# Designing a minibinder against an anti-sigma factor antagonist

A lone arginine borders a patch of isoleucines and serines on our target, an anti-sigma factor antagonist from Solirubrobacterales. A 94-residue helical minibinder is modelled against this patch.

Target sequence: MSSLARIVVEQHGAFPVVAIEGEVDASNATEISRSIDAALSNHSIALVVDLTETGYLDSAGINLLFALGARLRDRQQRLLLVVDPASPVARIVAISGLAVAERTEETRAAALEQAHAGL

Starting binder: MEELIREIRRLAEEKIRGMDEEDARIAKRFFKDLMRLIEEAAREADEDDSDELREILRTFLRLLKNASEKNKVVPIFDKISALLRKLRRRRRRR

Modelled complex:
Amino acid sequence: MSSLARIVVEQHGAFPVVAIEGEVDASNATEISRSIDAALSNHSIALVVDLTETGYLDSAGINLLFALGARLRDRQQRLLLVVDPASPVARIVAISGLAVAERTEETRAAALEQAHAGL
Amino acid sequence: MEELIREIRRLAEEKIRGMDEEDARIAKRFFKDLMRLIEEAAREADEDDSDELREILRTFLRLLKNASEKNKVVPIFDKISALLRKLRRRRRRR
Repeated sequence: MSSLARIVVEQHGAFPVVAIEGEVDASNATEISRSIDAALSNHSIALVVDLTETGYLDSAGINLLFALGARLRDRQQRLLLVVDPASPVARIVAISGLAVAERTEETRAAALEQAHAGL
Repeated sequence: MEELIREIRRLAEEKIRGMDEEDARIAKRFFKDLMRLIEEAAREADEDDSDELREILRTFLRLLKNASEKNKVVPIFDKISALLRKLRRRRRRR
């Protein structure tokens, strides 16, 4: 089960936006998590994780996102998720309870608006 | 411990059978990964850790018994997974 996922980082003011492209499973979840952490700075107040281009996400990927949210909350930072309702990962995000645990928006624009409102 | 795990498996499988096909497939994958995590934690446990692991499994069983809705099952798996990962992190520091 080889993974074909990468992250793409964009900076929107004080808010990094990390897009996860491809497939996340147990084989690459640790590496993806490490790459996300490397994109954070001590001065970030929120992180937007965009799953629009994520083609597959299993329990390892879901646990990665739960753990990320917990680490961010320990540092008084917020996690916001972008999940397109039509995407292949929308169902697993919903059934796992992740969309209840973390602020979730349908578009990057909506997530950034919410991140700015938290300033 | 074996009887507790056996009862957990029976009840979790019963709850999953009540789901539609797509949700059941997802829940089975989560449950499979969770059972593997339980087995790893049990192999690593000393006597003190075995008591804590047993309490986590009793909590798991209680939550499954009280779950009246299908949408509560996978979040229960996630909660137990988080407790087990926390237990294993503490063991690595010793």

All structures are computed, and every verdict on binding reflects the quality of a predicted interface, with no experiment behind it.

Binder helix 2 runs from the target's Arg91, past Ile92 and Ile95, to Tyr56, Asp58 and Ser59. Binder helix 4 meets the target's Ile95, Ser96 and Phe66. Each trial mutates the baseline, meaning the best design so far, and is compared with it. Mutations are always in the binder.

## The face of helix 2

Trial 1 changes Asp33 to Thr, which is predicted to impair binding severely. The aspartate hydrogen-bonds to target Ser59, whereas the variant cannot be placed with confidence. Threonine's hydroxyl may lack the reach of the carboxylate.

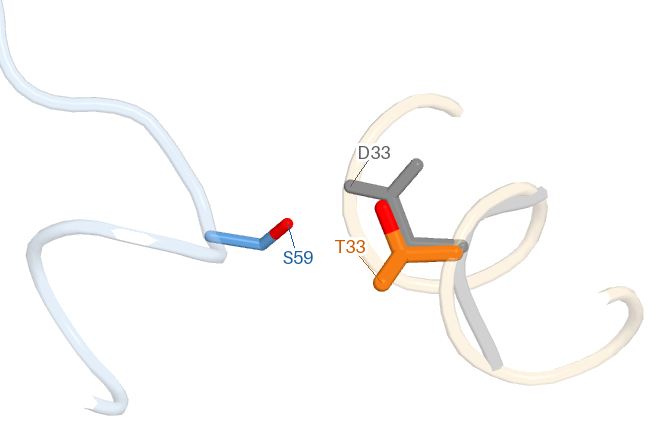
Asp33 to Thr near target Ser59, overlaid on the baseline pose, with the old side chain gray, the new one orange and target residues blue. Throughout, dashed lines are the polar contacts of just the one model drawn; the text counts only contacts that most of the models share.

In trial 2, Phe30 to Tyr ranks far worse. The phenylalanine sits among target Ser59, Ile62, Ile92 and Ser96, and no reliable pose survives its replacement. The added hydroxyl may be hard to accommodate in this partly nonpolar space.

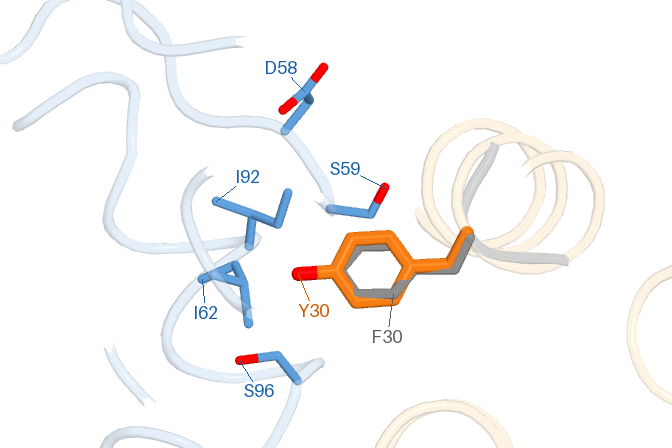
Phe30 to Tyr, overlaid on the baseline pose, with target Ser59, Ile62, Ile92 and Ser96.

Trial 3, Asp23 to Phe, is much less likely to bind, by the model. Asp23 forms a salt bridge with target Arg91 and rests against Ile95. A neutral ring cannot supply that charge pair, which may be why the placement becomes uncertain.

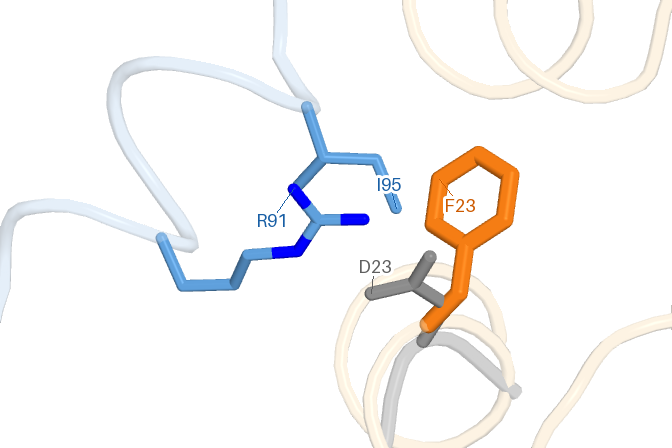
Asp23 to Phe, overlaid on the baseline pose, with target Arg91 and Ile95.

With Phe30 to Met in trial 4, the modelled interaction gets much weaker. No dependable pose emerges. Methionine is nonpolar, but its flexible, unbranched chain may fit less firmly between target Ile62 and Ile92.

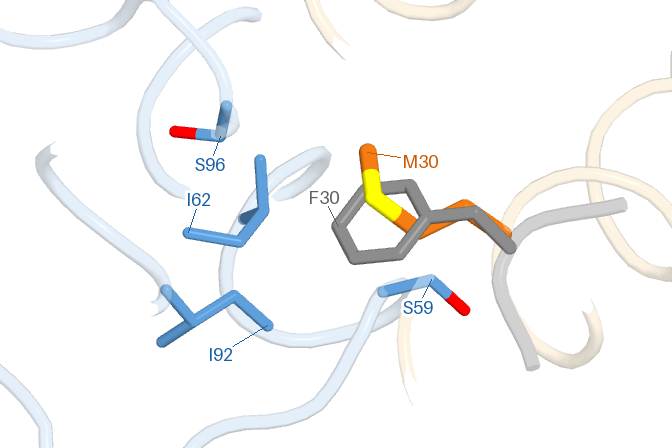
Phe30 to Met among target Ser59, Ile62, Ile92 and Ser96.

## The face of helix 4

Trial 5 changes Asp78 to Val and is predicted to improve binding greatly. The aspartate lies against target Phe66, a poor neighbor for a charge. Valine packs against both Phe66 and Ile62, and its backbone hydrogen-bonds to target Asn63. Matching a nonpolar surface probably explains the gain.

Helix 2 also adjusts. Binder Ile26 gains contact with target Arg91, Phe30 trades target Ser96 for Asp58, and Asp33 loses its bond to target Ser59 while approaching the like-charged Asp58. Val78 joins the baseline.

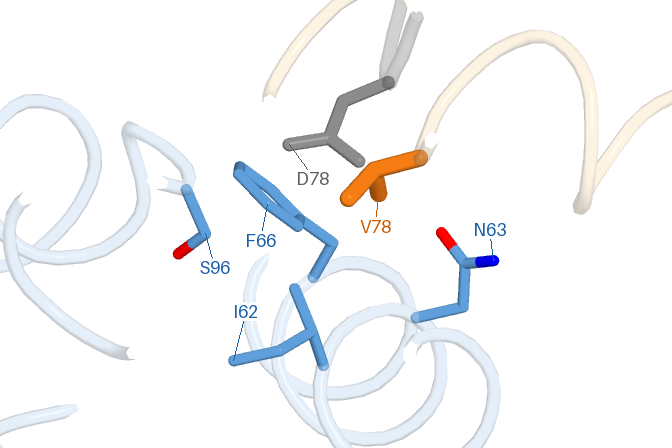
Asp78 to Val beside target Ile62, Asn63 and Phe66.

Trial 6, Arg85 to Leu, ranks about level with the baseline and is not kept. The arginine hydrogen-bonds to target Ser59 and touches Ala60, while leucine makes no persistent contact. These interactions appear dispensable.

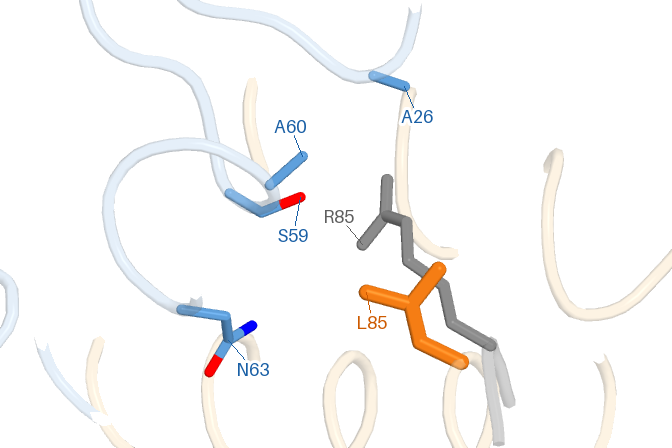
Arg85 to Leu near target Ser59, Ala60 and Asn63.

## Helix 2 from target Arg91 to Ser59

Phe30 to Leu, in trial 7, leaves predicted binding essentially unchanged. Leucine retains target Asp58, Ser59 and Ile92 but misses Ile62, and binder Arg85 loses target Ala60. A branched nonpolar side chain can apparently stand in for the ring. The baseline keeps Phe30.

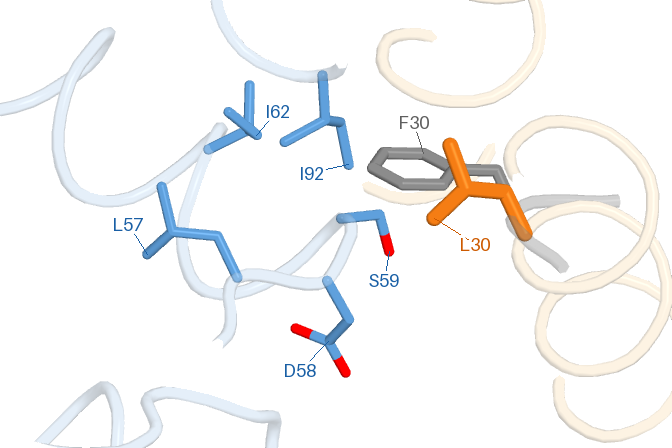
Phe30 to Leu with target Asp58, Ser59, Ile62 and Ile92.

Trial 8 changes Asp23 to Tyr, which is expected to reduce affinity sharply. Tyrosine still touches target Ile95 but gives up the salt bridge to Arg91. Binder Glu22 takes over that pairing, while binder Val74 and Pro75 lose target Ser96. A neighboring acid seems unable to compensate.

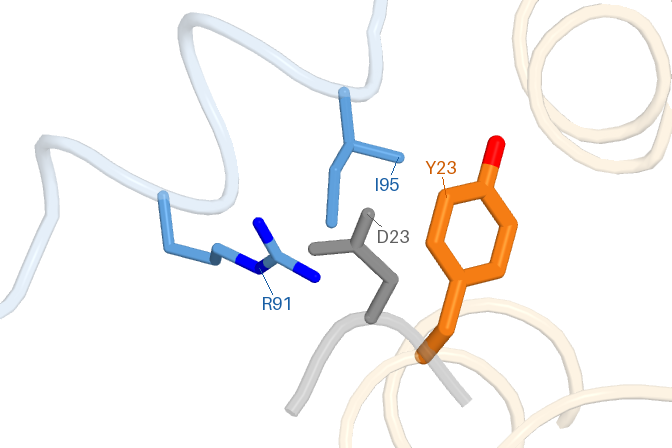
Asp23 to Tyr beside target Arg91 and Ile95.

Trial 9 combines Ile26 to Met, Asp33 to Leu and Val74 to Arg, and ranks far worse. Ile26 normally covers target Arg91, Ile92 and Ile95, Asp33 lies near target Asp58, and Val74 meets target Ile95 and Ser96. The variant has no trustworthy pose. A charge beside Ile95 could be costly, but the three effects cannot be separated.

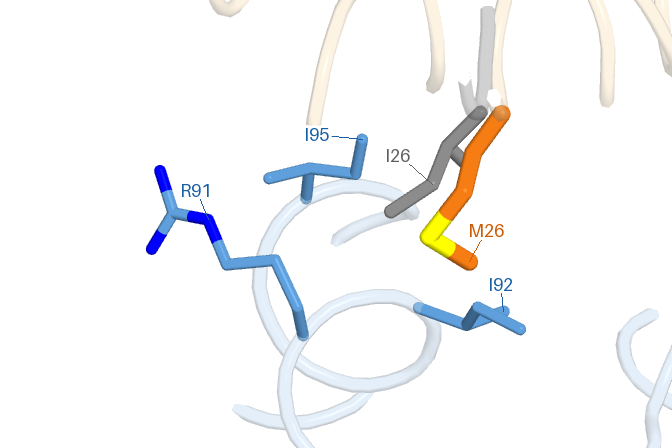
Ile26 to Met, overlaid on the baseline pose, with target Arg91, Ile92 and Ile95.

In trial 10, Phe30 to Ala makes the modelled interaction much weaker. A methyl group sustains none of the ring's contacts, and binder Arg85 also releases target Ser59 and Ala60. The mutation probably leaves a gap in the interface.

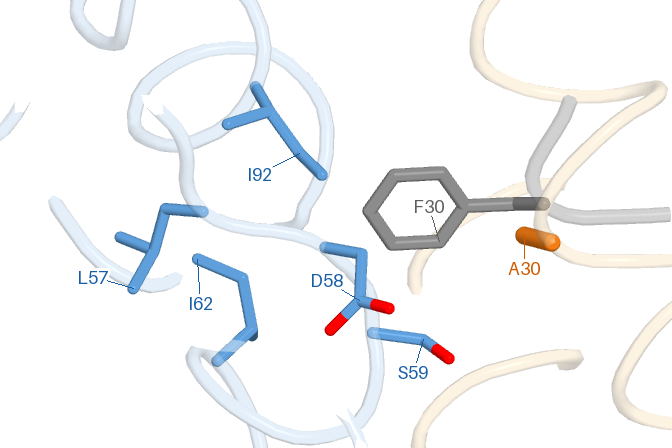
Phe30 to Ala facing target Asp58, Ser59, Ile62 and Ile92.

Phe30 to Ser, in trial 11, is predicted to impair binding heavily. Of the ring's four partners, serine only grazes target Ser59. Together with alanine, this suggests that the position needs nonpolar bulk.

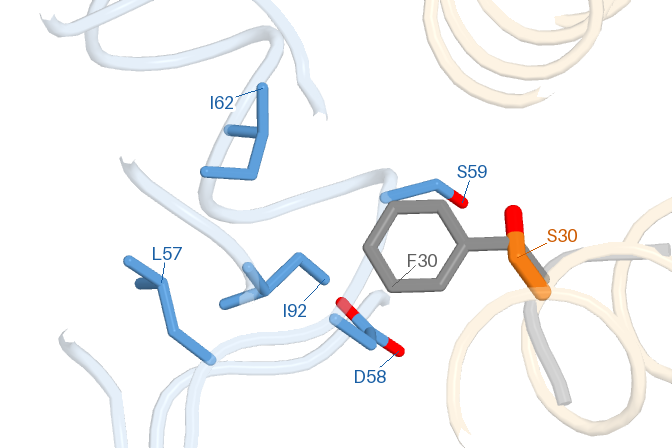
Phe30 to Ser facing target Asp58, Ser59, Ile62 and Ile92.

Trial 12 changes Arg29 to Met, with little effect on the ranking. Arginine lies against target Tyr56 and hydrogen-bonds to it, whereas methionine leans on target Asp58 and Ile92. The new packing may offset both that loss and a few elsewhere, including binder Val78's contact with target Ile62. Arg29 stays.

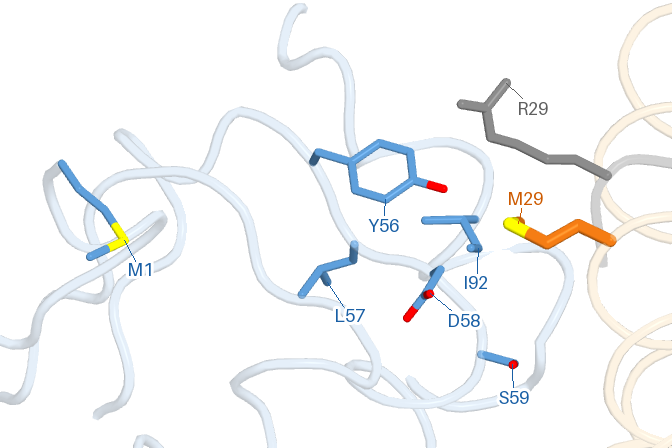
Arg29 to Met near target Tyr56, Asp58 and Ile92.

Trial 13 brings together Asp23 to Pro, Ile26 to Ala and Arg29 to Leu, and the model finds binding far less likely. No pose is well defined. The mutations remove the acid facing target Arg91, the bulk covering Ile92 and Ile95, and the hydrogen-bond partner of Tyr56. Proline may also distort the helix, so no single cause stands out.

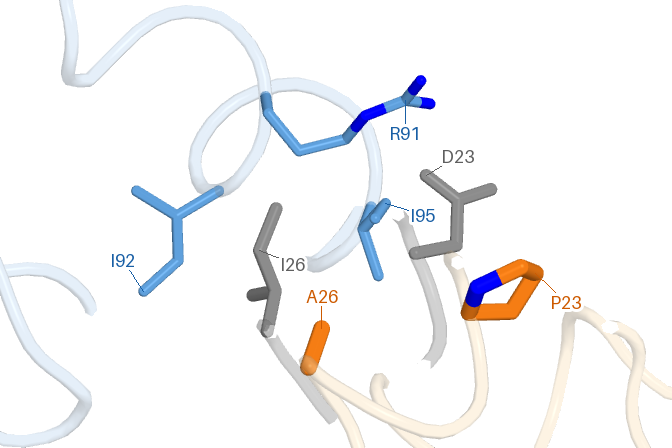
Ile26 to Ala and Asp23 to Pro with target Arg91, Ile92 and Ile95.

## The edge beside target Phe66

In trial 14, Ala82 to Arg is expected to leave affinity about where it was. Alanine just brushes target Asn63, while arginine reaches Phe66, and binder Asp33 regains its bond to target Ser59. Losses may cancel these gains: binder Phe30, Val78 and Arg85 give up contacts with target Asp58, Ile62 and Ser59, respectively. The baseline is unchanged.

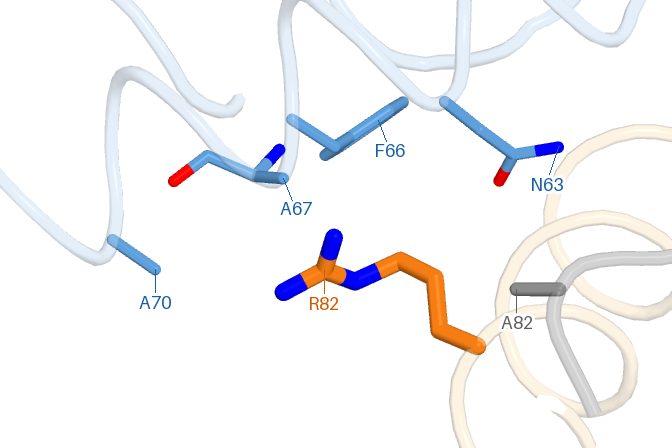
Ala82 to Arg near target Asn63 and Phe66.

## Helix 2 and its neighbors

Trial 15 combines Asp23 to Tyr, Ile26 to Trp and Arg29 to Leu, and is expected to reduce affinity greatly. The binder shifts on the target. Binder Glu22 again replaces Asp23 as the partner of target Arg91, tryptophan keeps target Ile92 and Ile95 but loses Arg91, and leucine leaves target Tyr56 to skim Ser59. Tyr23 alone already ranks far worse, so the other mutations' effects remain unclear.

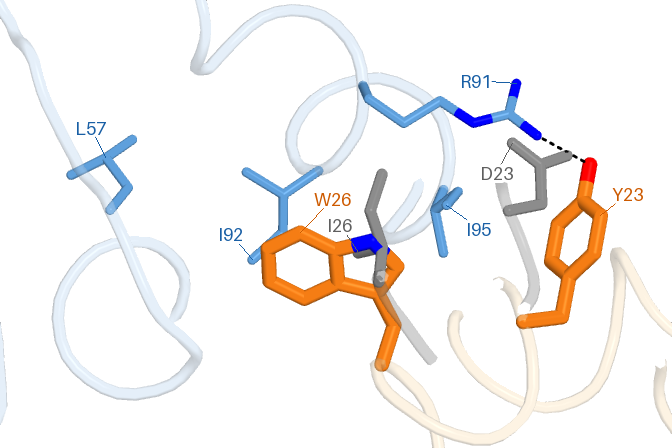
Ile26 to Trp and Asp23 to Tyr with target Arg91, Ile92 and Ile95.

Trial 16 makes Phe30 to Leu, Asp33 to Glu and Asn71 to Val, and the modelled interaction gets stronger. Leucine again keeps target Asp58, Ser59 and Ile92. Glutamate, one carbon longer than aspartate, hydrogen-bonds to both the side chain and backbone of target Ser59 and packs against Asp58 despite their like charges. Loop position 71 loses its faint contact with target Ile95, and binder Arg29 gains a bond to the backbone of target Leu57.

Since Leu30 alone is neutral, glutamate's reach is a plausible explanation, but no trial isolates it. All three mutations enter the baseline.

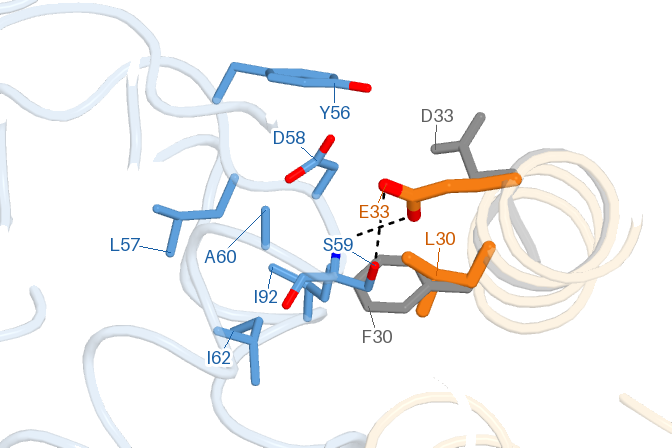
Phe30 to Leu and Asp33 to Glu with target Asp58, Ser59, Ile62 and Ile92.

With Asp23 to Leu, Glu33 to Phe and Ser81 to Leu, trial 17 ranks far worse. The model cannot settle on a pose. Nonpolar groups replace the acids that engage target Arg91 and Ser59, as well as a serine that lightly touches target Ser59 and Asn63. Leaving those polar groups unpartnered is a likely cost, though its share at each position is unknown.

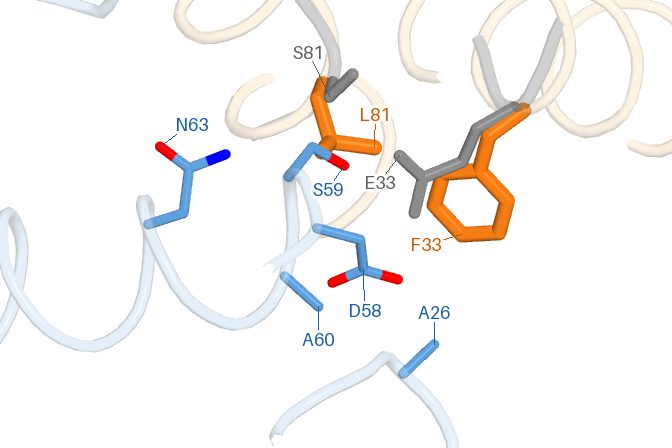
Glu33 to Phe and Ser81 to Leu, overlaid on the baseline pose, with target Asp58, Ser59 and Asn63.

Trial 18 introduces Glu22 to Asp, Asp23 to Tyr and Leu30 to His, and is predicted to impair binding severely. Again the placement is unreliable. Position 22, which rests on target Arg91, is shortened, position 23 loses its charge, and a polar ring replaces leucine beside target Ile92. Tyr23 may suffice to explain the result.

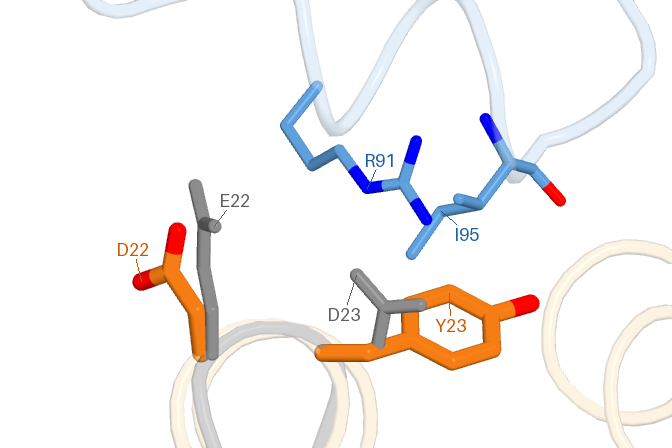
Asp23 to Tyr and Glu22 to Asp, overlaid on the baseline pose, with target Arg91 and Ile95.

## What the target asks of a binder

The best design comes from trial 16 and carries Phe30 to Leu, Asp33 to Glu, Asn71 to Val and Asp78 to Val. It ranks far better than the start, with a confidently predicted interface.

Its sequence: MEELIREIRRLAEEKIRGMDEEDARIAKRLFKELMRLIEEAAREADEDDSDELREILRTFLRLLKNASEKVKVVPIFVKISALLRKLRRRRRRR

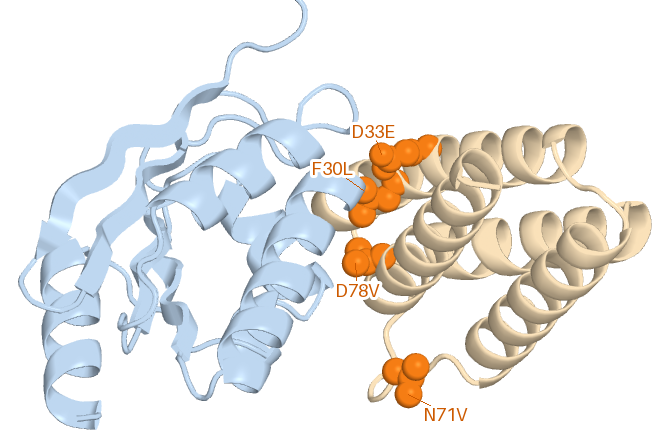
The whole complex, with the target pale blue, the binder pale orange and side chains that differ from the start as orange spheres.

The predictions favor a nonpolar center with an acid at either end of the helix 2 contact. Binder position 78 is best served by valine against target Ile62 and Phe66, the clearest single gain. Position 30 accepts phenylalanine or leucine beside target Ile92. Binder Ile26 and Val74 complete the packing around target Ile95, though neither is tested alone. At the ends, the model favors Asp23 opposite target Arg91 and a carboxylate at position 33 near target Ser59, with glutamate in the best design. Binder positions 29, 82 and 85 each tolerate the one substitution tested singly.

The predictions argue against aspartate at position 78, aromatic replacements for Asp23, threonine at position 33, and alanine, serine, methionine or tyrosine at position 30.